A histidine, the second in a HEXXH motif of the kind typical of zinc metalloproteases, lay beside an exposed strand at the chosen site on a bacterial SprT-like domain-containing protein.

Target sequence: MITDPIPRAVSSRRQYEASDARHTLELPPAEPLQQDAERLRAALEAGEAPGVRRAGQELLDHLAEFYGVPPPRLKVLGVRPHRVRDGHLESELHGDYTFATAALRVWMRTAILGKVTSYRGMLNTLLHEFAHHLDVKLFGWSETPHTRGFYWRVDALYHLALGTPADTRKPLVWIKTGTRWRIDWSRLR

Starting 65-residue minibinder: SEEEILRLIEEFLDLYDKVFNNPDPALIKRREEVKARLAELGVTMLIYPQIFFGPGEAAAIDDYQ

Backbone model:
Amino acid sequence: MITDPIPRAVSSRRQYEASDARHTLELPPAEPLQQDAERLRAALEAGEAPGVRRAGQELLDHLAEFYGVPPPRLKVLGVRPHRVRDGHLESELHGDYTFATAALRVWMRTAILGKVTSYRGMLNTLLHEFAHHLDVKLFGWSETPHTRGFYWRVDALYHLALGTPADTRKPLVWIKTGTRWRIDWSRLR
Amino acid sequence: SEEEILRLIEEFLDLYDKVFNNPDPALIKRREEVKARLAELGVTMLIYPQIFFGPGEAAAIDDYQ
């Protein structure tokens, strides 16, 4: 995961900086969210898109109700759109959020092998796209860039939903690459 | 019109998906033309993809603690 470049326009830069600085988010009650996340895990083990969509939409509806925002509309799709270069997977699309329509899409099957994605991967993708929805509907930003604050807010929801004990949760560690930041996965192992 | 806007949004989303799977220059050009027309009609179409590059970064996300 990597941050977006800092925009040059003053108004866009102000929103970027506000997002980047906002590392925290008011959090819903843990137990109901963890129950929703557990239903999503069970639906992924069953391996059928309609069940995953129902469990994912319930999780998103409860989050939207807590934040006082309209719920996004979830679609659960199959094999991740992907690009191959020189016989190797170059990239794959895990999810997206459409600002104008509040459509939230996730793909539940890996690009090459078509296998159902991991529970942790799906939960992270759902909460990543929902964080874009919060940027727009809760914070009123007209842009929802990937900032360090954005990723911190996703991380907070993710670990709350998982029930990660506070004493075992590792903070995000950033590596600066020019004007951008990427997560150092070697420190989160 | 509102009907024209909805048709253009659907076309843009279709082209977005096609270009991701096949970055044909003609499809890219059409996607940008549709986006520009939506902007003329007062619609800014914002899609925020979660794309992972290389199997190492995708594997790290699937193993995210």

All structures were computed, and each edit's effect was inferred from the predicted interface rather than measured.

Binder residues 46–54 paired through their backbone with target residues 90–99, bringing binder Y48 against that histidine, H132. The binder's first helix lay against target P81–R83 and R105, while its third helix and tail approached target W185. Each mutant was built from the best design so far, the incumbent, and its edits were kept only if it did better.

## Mutant 1: Q65L

The binder's terminal Q65 only grazed the target around R120 and Y158. In the prediction, Q65L seemed to leave affinity intact. Leucine settled against target R120, N124 and Y158, but binder Y64 let go of N124 and Y158, suggesting that contacts were merely traded.

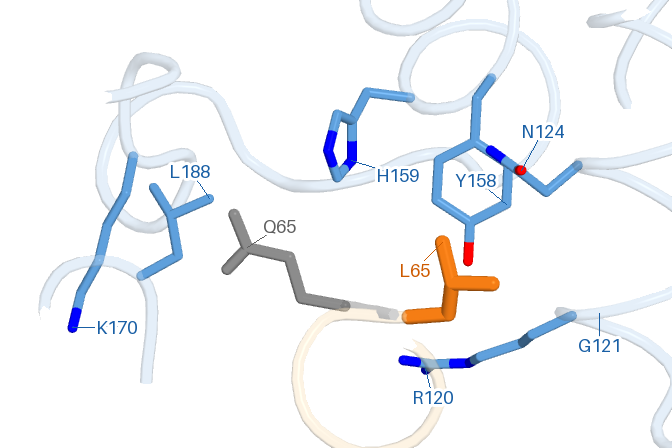
Q65L near target R120, N124 and Y158, with the old side chain gray, the new one orange and target residues blue. These views use one predicted model apiece and draw its polar contacts as dashes; only those that persist from model to model count as bonds in the text.

## Mutant 2: Q50E

Binder strand residue Q50 paired with the backbone of target H94 and G95 and rested against T125 and H128. The Q50E form was predicted to perform far worse than the incumbent. It could not be placed reliably, possibly because a negative charge was poorly tolerated near target E129.

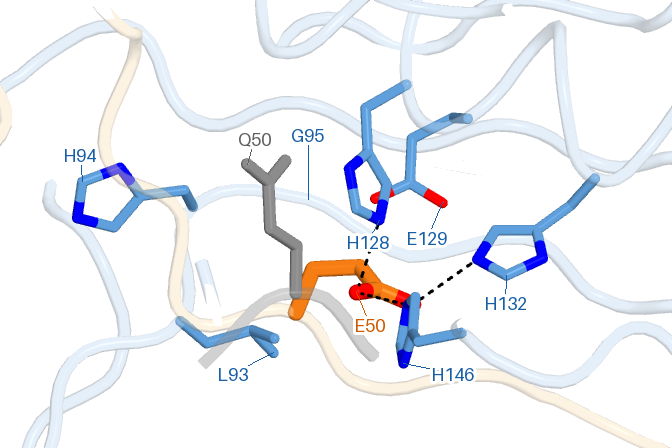
Q50E with target H94, G95, H128 and E129.

## Mutant 3: F52L

Further along the binder strand, F52 paired with target E92 and leaned on H94. The modelled interaction benefited from F52L, which was carried forward. Leucine kept those contacts, while binder Q50 gained contact with target H94 and a backbone hydrogen bond to E129. The smaller side chain may have let the strand settle differently.

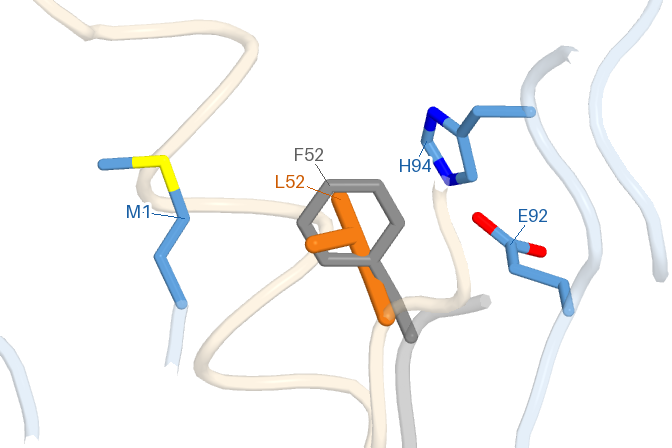
F52L with target M1, E92 and H94.

## Mutant 4: F20L/Y48N/F53Y

Binder F20, in the first helix, nestled among target P81, H82, E92 and L93. On the binder strand, Y48 touched target F99, H132 and T144, and F53 touched target S91. The mutant was expected to bind far less avidly than the incumbent. No dependable arrangement emerged. Shrinking two aromatic side chains may have cost packing, but no edit was isolated.

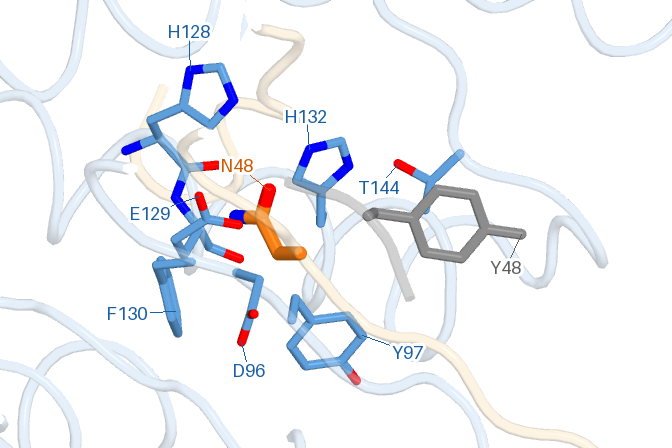
Y48N, laid onto the earlier design's pose, with target Y97, H132 and T144.

## Mutant 5: D17Y

D17, in the binder's first helix, formed a salt bridge with target R105 but sat near the like-charged D96. With D17Y, the binder underperformed the incumbent in the prediction. Tyrosine reached target P81, which apparently did not repay the loss of a side-chain partner for R105.

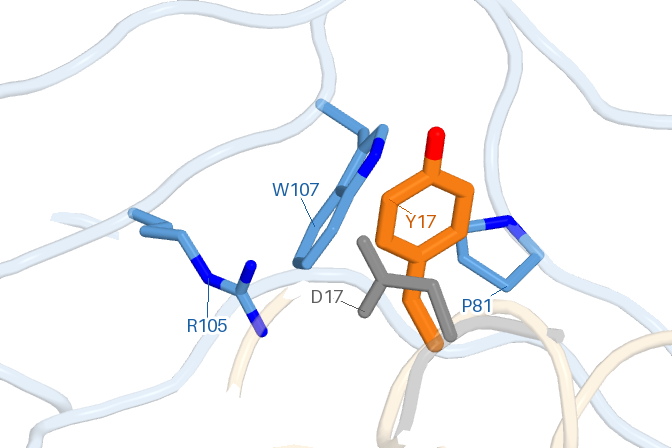
D17Y with target P81, R105 and W107.

## Mutant 6: M45N/Y48Q/A58I

Binder loop residue M45 brushed target T98, Y48 lay against target F99, H132 and T144, and A58, in the third helix, scarcely reached target E92 and H94. M45N/Y48Q/A58I seemed to enhance predicted affinity, and all three edits were kept.

N45 met target F99, and I58 covered target L89, S91 and E92. Q48 retained the tyrosine's contacts, reached target H146 and hydrogen-bonded to the T144 backbone. A flexible amide plausibly suited this polar recess, and isoleucine added nonpolar surface, although their contributions could not be separated.

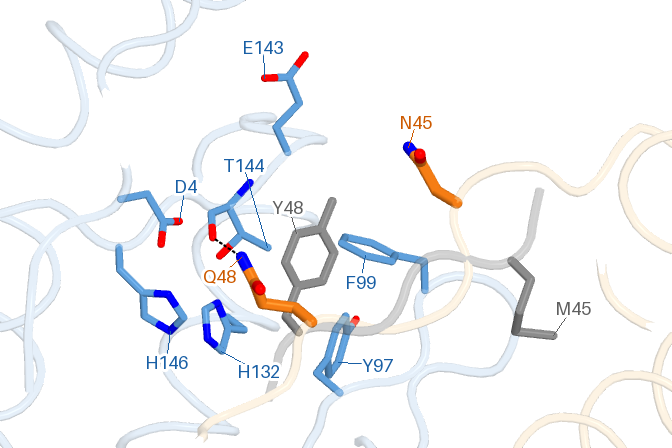
Y48Q and M45N with target F99, H132, T144 and H146.

## Mutant 7: Q48H

The binder's new Q48 touched target F99, H132, T144 and H146. The Q48H form was computed to perform worse than the incumbent. Histidine preserved strand pairing but lost F99, H146 and the bond to the T144 backbone, perhaps because its rigid ring could not position a donor as glutamine had.

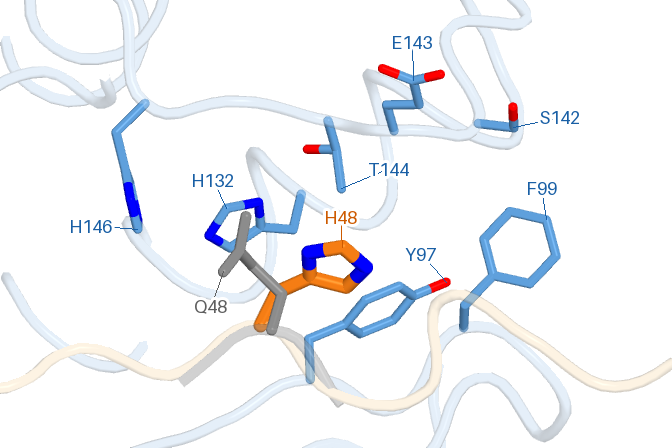
Q48H with target F99, H132, T144 and H146.

## Mutant 8: V19L

V19, in the binder's first helix, made only glancing contact with target R83. The predicted interaction suffered with V19L. Leucine touched R83 just as lightly, so the contacts did not explain the result.

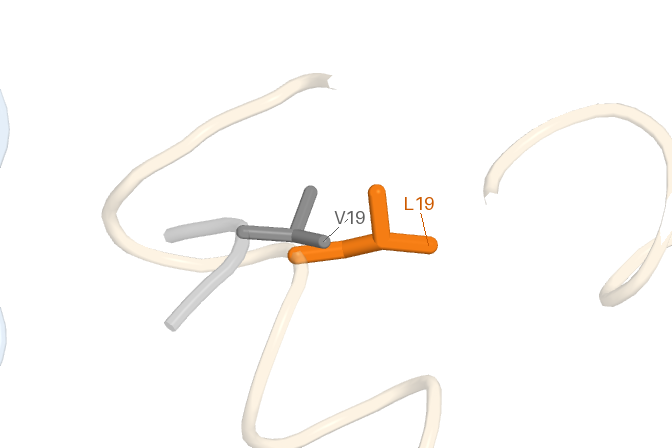
V19L, with no target residue close enough to be drawn.

## Mutant 9: F20P/D62I

Binder F20 sat between target P81–H82 and S91–L93, its backbone bonded to R83. In the binder's tail, D62 formed a salt bridge with target R80 and a backbone hydrogen bond to S118. The mutant was expected to bind much less avidly than the incumbent. Its position on the target was uncertain. Proline may have distorted the helix and forfeited aromatic packing, while isoleucine could not sustain a salt bridge.

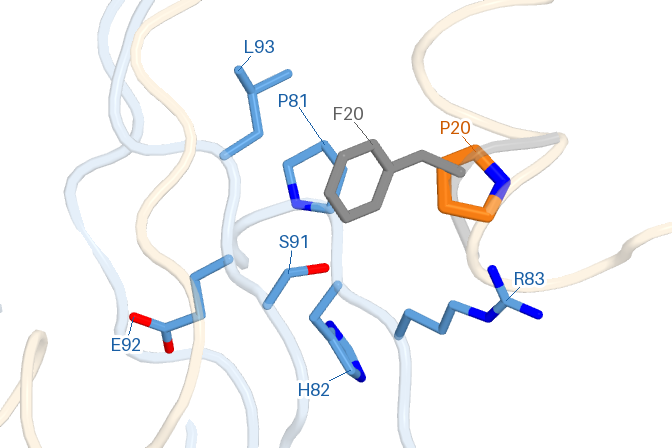
F20P with target P81, H82, R83 and L93.

## Mutant 10: E10L/L52E

E10, in the binder's first helix, formed a salt bridge with target K75, and binder L52 rested on target H94. With E10L/L52E, the binder fell far short of the incumbent in the prediction. L10 found no lasting partner. E52 kept the leucine's contacts, but binder Q50 lost its hydrogen bond to target H128. The broken salt bridge, the new charge near target E92, or both could have been responsible.

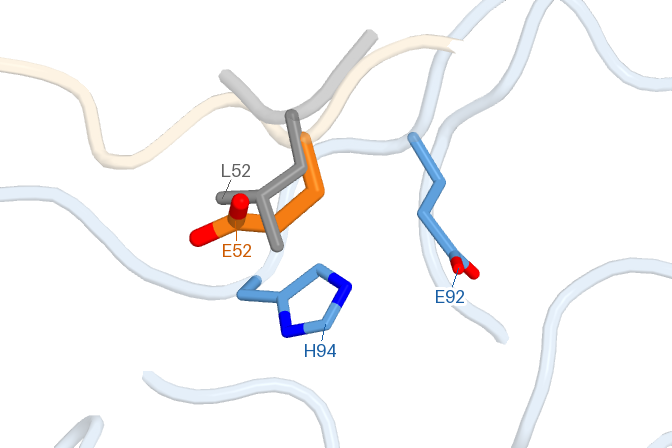
L52E with target E92 and H94.

## Mutant 11: E10W/F20G/Q48S

Binder E10 paired with target K75, F20 lay in the patch around target P81 and L93, and Q48 occupied the recess beside target H132. E10W/F20G/Q48S seemed to diminish predicted affinity sharply. No trustworthy complex was obtained. Giving up a salt bridge, an aromatic ring and glutamine's reach together probably removed too much support.

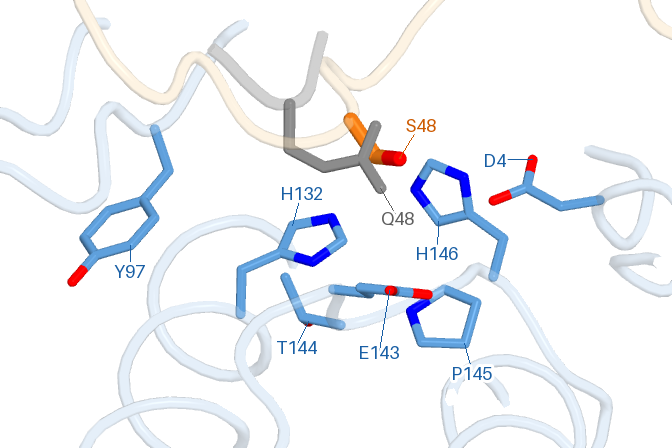
Q48S with target Y97, H132, T144 and H146.

## Mutant 12: I47Y/Y64E/Q65W

Binder strand residue I47 touched target T98. In the tail, Y64 contacted target N124, D155, Y158 and W185, and Q65 met target H159 and L188. This form was predicted to perform far worse than the incumbent.

Y47 hydrogen-bonded to target D96, and W65 spread over target N124, L172, W185 and L188, but E64 was nearly disengaged. Binder Q48, I58 and I61 also lost contacts, so the gains may have been outweighed by wider loosening.

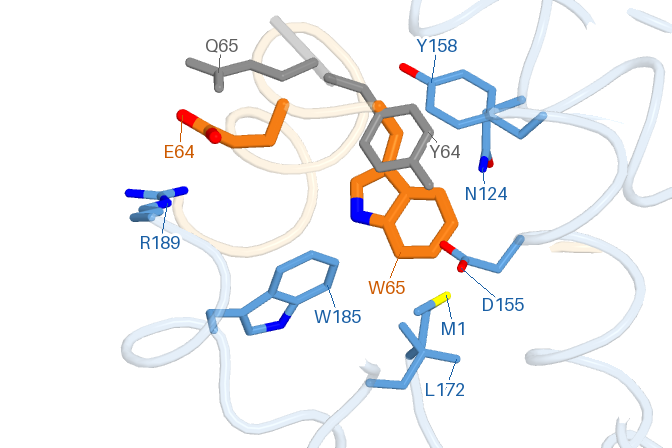
Q65W and Y64E, with the old binder laid onto the new pose, near target N124, Y158 and W185.

## Mutant 13: D17T/L52F

Binder D17 touched target P81 and formed a salt bridge with R105, while binder L52 lay on target H94. The modelled interaction benefited from D17T/L52F, and this mutant became the incumbent.

T17 kept P81 and hydrogen-bonded to R105, as did the backbone of binder L13. The restored F52 made the same contacts as leucine. Because leucine had earlier been preferred there, threonine may have driven the gain, perhaps by engaging R105 without a charge near target D96, but it was not tested alone.

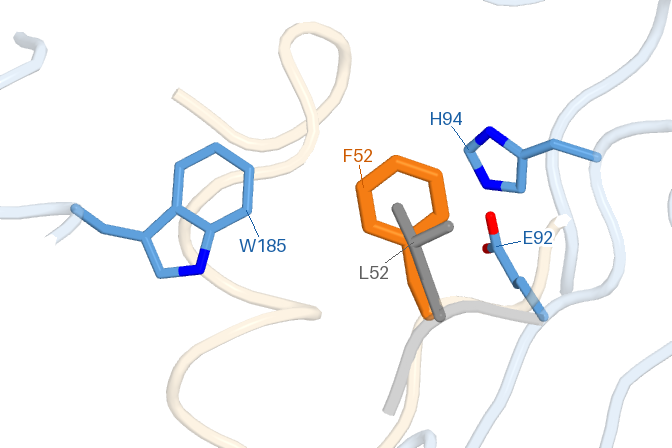
L52F with target E92, H94 and W185.

## Mutant 14: Q48S/Q65A

Binder Q48 now hydrogen-bonded to the backbone of target E143 and T144, whereas Q65 only skimmed target R189. The mutant was expected to bind less avidly than the incumbent. S48 bonded to target H132 instead, and A65 remained peripheral. Serine was probably too short to reach the target loop, though an effect of Q65A was not excluded.

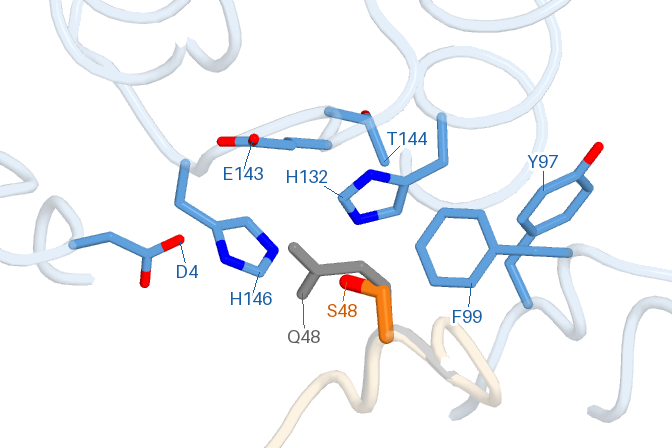
Q48S with target F99, H132, E143 and T144.

## Mutant 15: Q48E/A60M/Y64F

Binder Q48 held the target's E143–T144 backbone, and A60, in the third helix, touched target W185. Binder Y64 by now lay against target L89 and hydrogen-bonded to E92 and A111. With these edits, the binder was computed to underperform the incumbent.

E48 lost the loop bonds, M60 added target R189, and F64 moved to target W185 and L188. Neither a carboxylate nor a phenyl ring could donate the former hydrogen bonds, so either loss may have mattered.

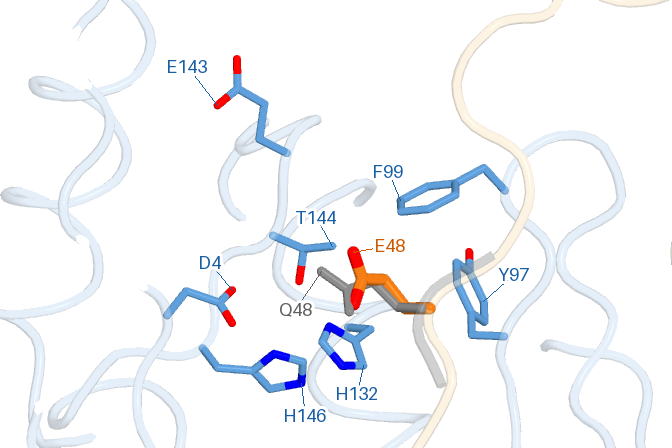
Q48E with target H132, E143, T144 and H146.

## Mutant 16: Q48G

The side chain of binder Q48 linked target F99 and H132 with the E143–T144 loop. Q48G seemed to diminish predicted affinity greatly. Glycine retained only the backbone pairing with target Y97, suggesting that the side chain mattered considerably, although added flexibility in the strand may also have contributed.

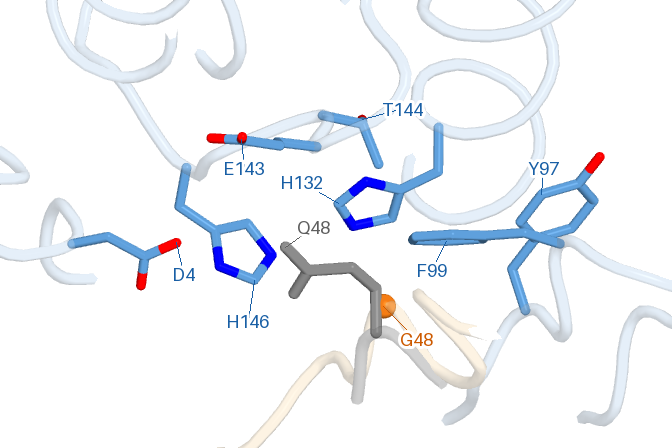
Q48G with target Y97, F99, H132 and T144.

## Mutant 17: F52H

Binder F52 paired with target E92 and rested on H94. The F52H form performed on a par with the incumbent in the prediction and was not kept. Histidine preserved those contacts. Binder Q50 gained a hydrogen bond to target E129, while binder V19 and P23 released target R83. Another largely uncharged ring apparently sufficed beside H94.

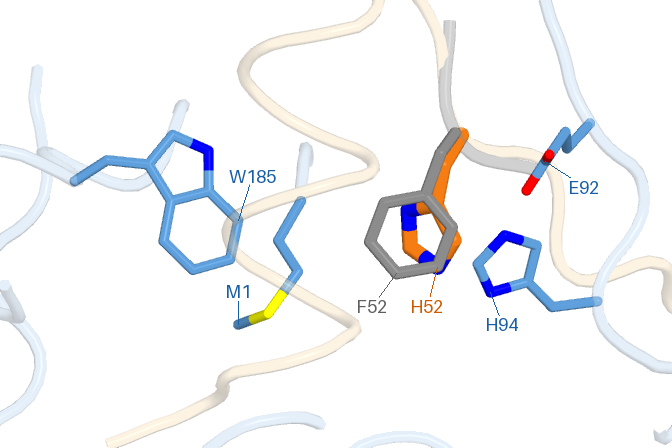
F52H with target M1, E92, H94 and W185.

## Mutant 18: N45L/Q48H

Binder N45 and Q48 both touched target F99, and Q48 also bonded to the target's E143–T144 backbone. The predicted interaction suffered severely with N45L/Q48H. L45 merely grazed target T98, and H48 lay against target H132 and T144 without the loop bonds. Neither reached F99, which may explain why the setback exceeded that of Q48H alone on an earlier incumbent.

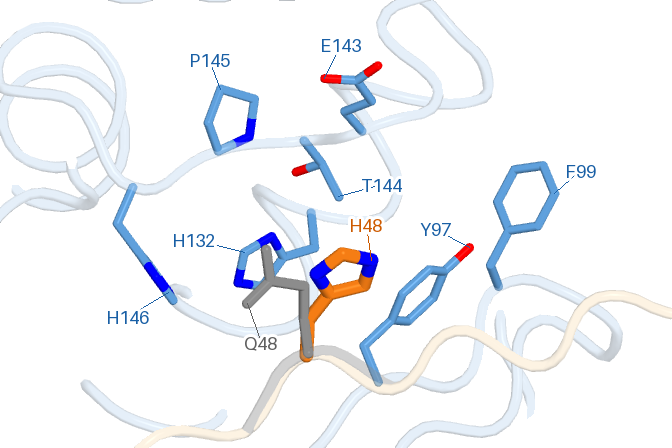
Q48H with target F99, H132, E143 and T144.

## The best design and the target's preferences

Mutant 13 was the best overall and was predicted to bind far better than the start. It carried D17T/M45N/Y48Q/A58I, position 52 having returned to phenylalanine.

Final sequence: SEEEILRLIEEFLDLYTKVFNNPDPALIKRREEVKARLAELGVTNLIQPQIFFGPGEIAAIDDYQ

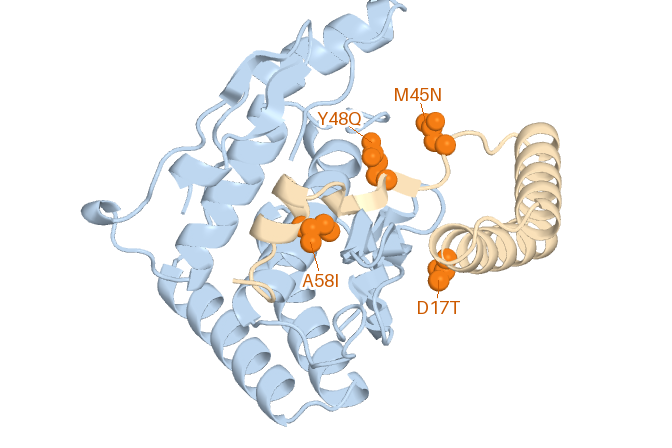
The final complex, with the target pale blue, the binder pale orange and side chains that differ from the start as orange spheres.

The predictions favored a binder strand paired along target E90–F99, with glutamines at positions 48 and 50. Q48 reached past target H132 to the E143–T144 backbone, and Q50 hydrogen-bonded to target T125 and H128. Position 52 accepted phenylalanine, leucine or histidine against target H94.

Around the strand, they favored a small polar residue at binder position 17 to engage target R105. With support only from combined edits, they also favored aromatic F20 against target P81 and L93, N45 beside target F99, nonpolar I58 over target L89–S91, and retention of E10, D62 and Y64. Extra packing at position 65 brought no evident gain.

The changes to avoid were a negative charge at position 50, glycine or histidine at 48, tyrosine at 17 and, for unclear reasons, leucine at 19. Less certainly, the predictions also disfavored short or acidic side chains at 48, glutamate at 52 and loss of the ring at 20.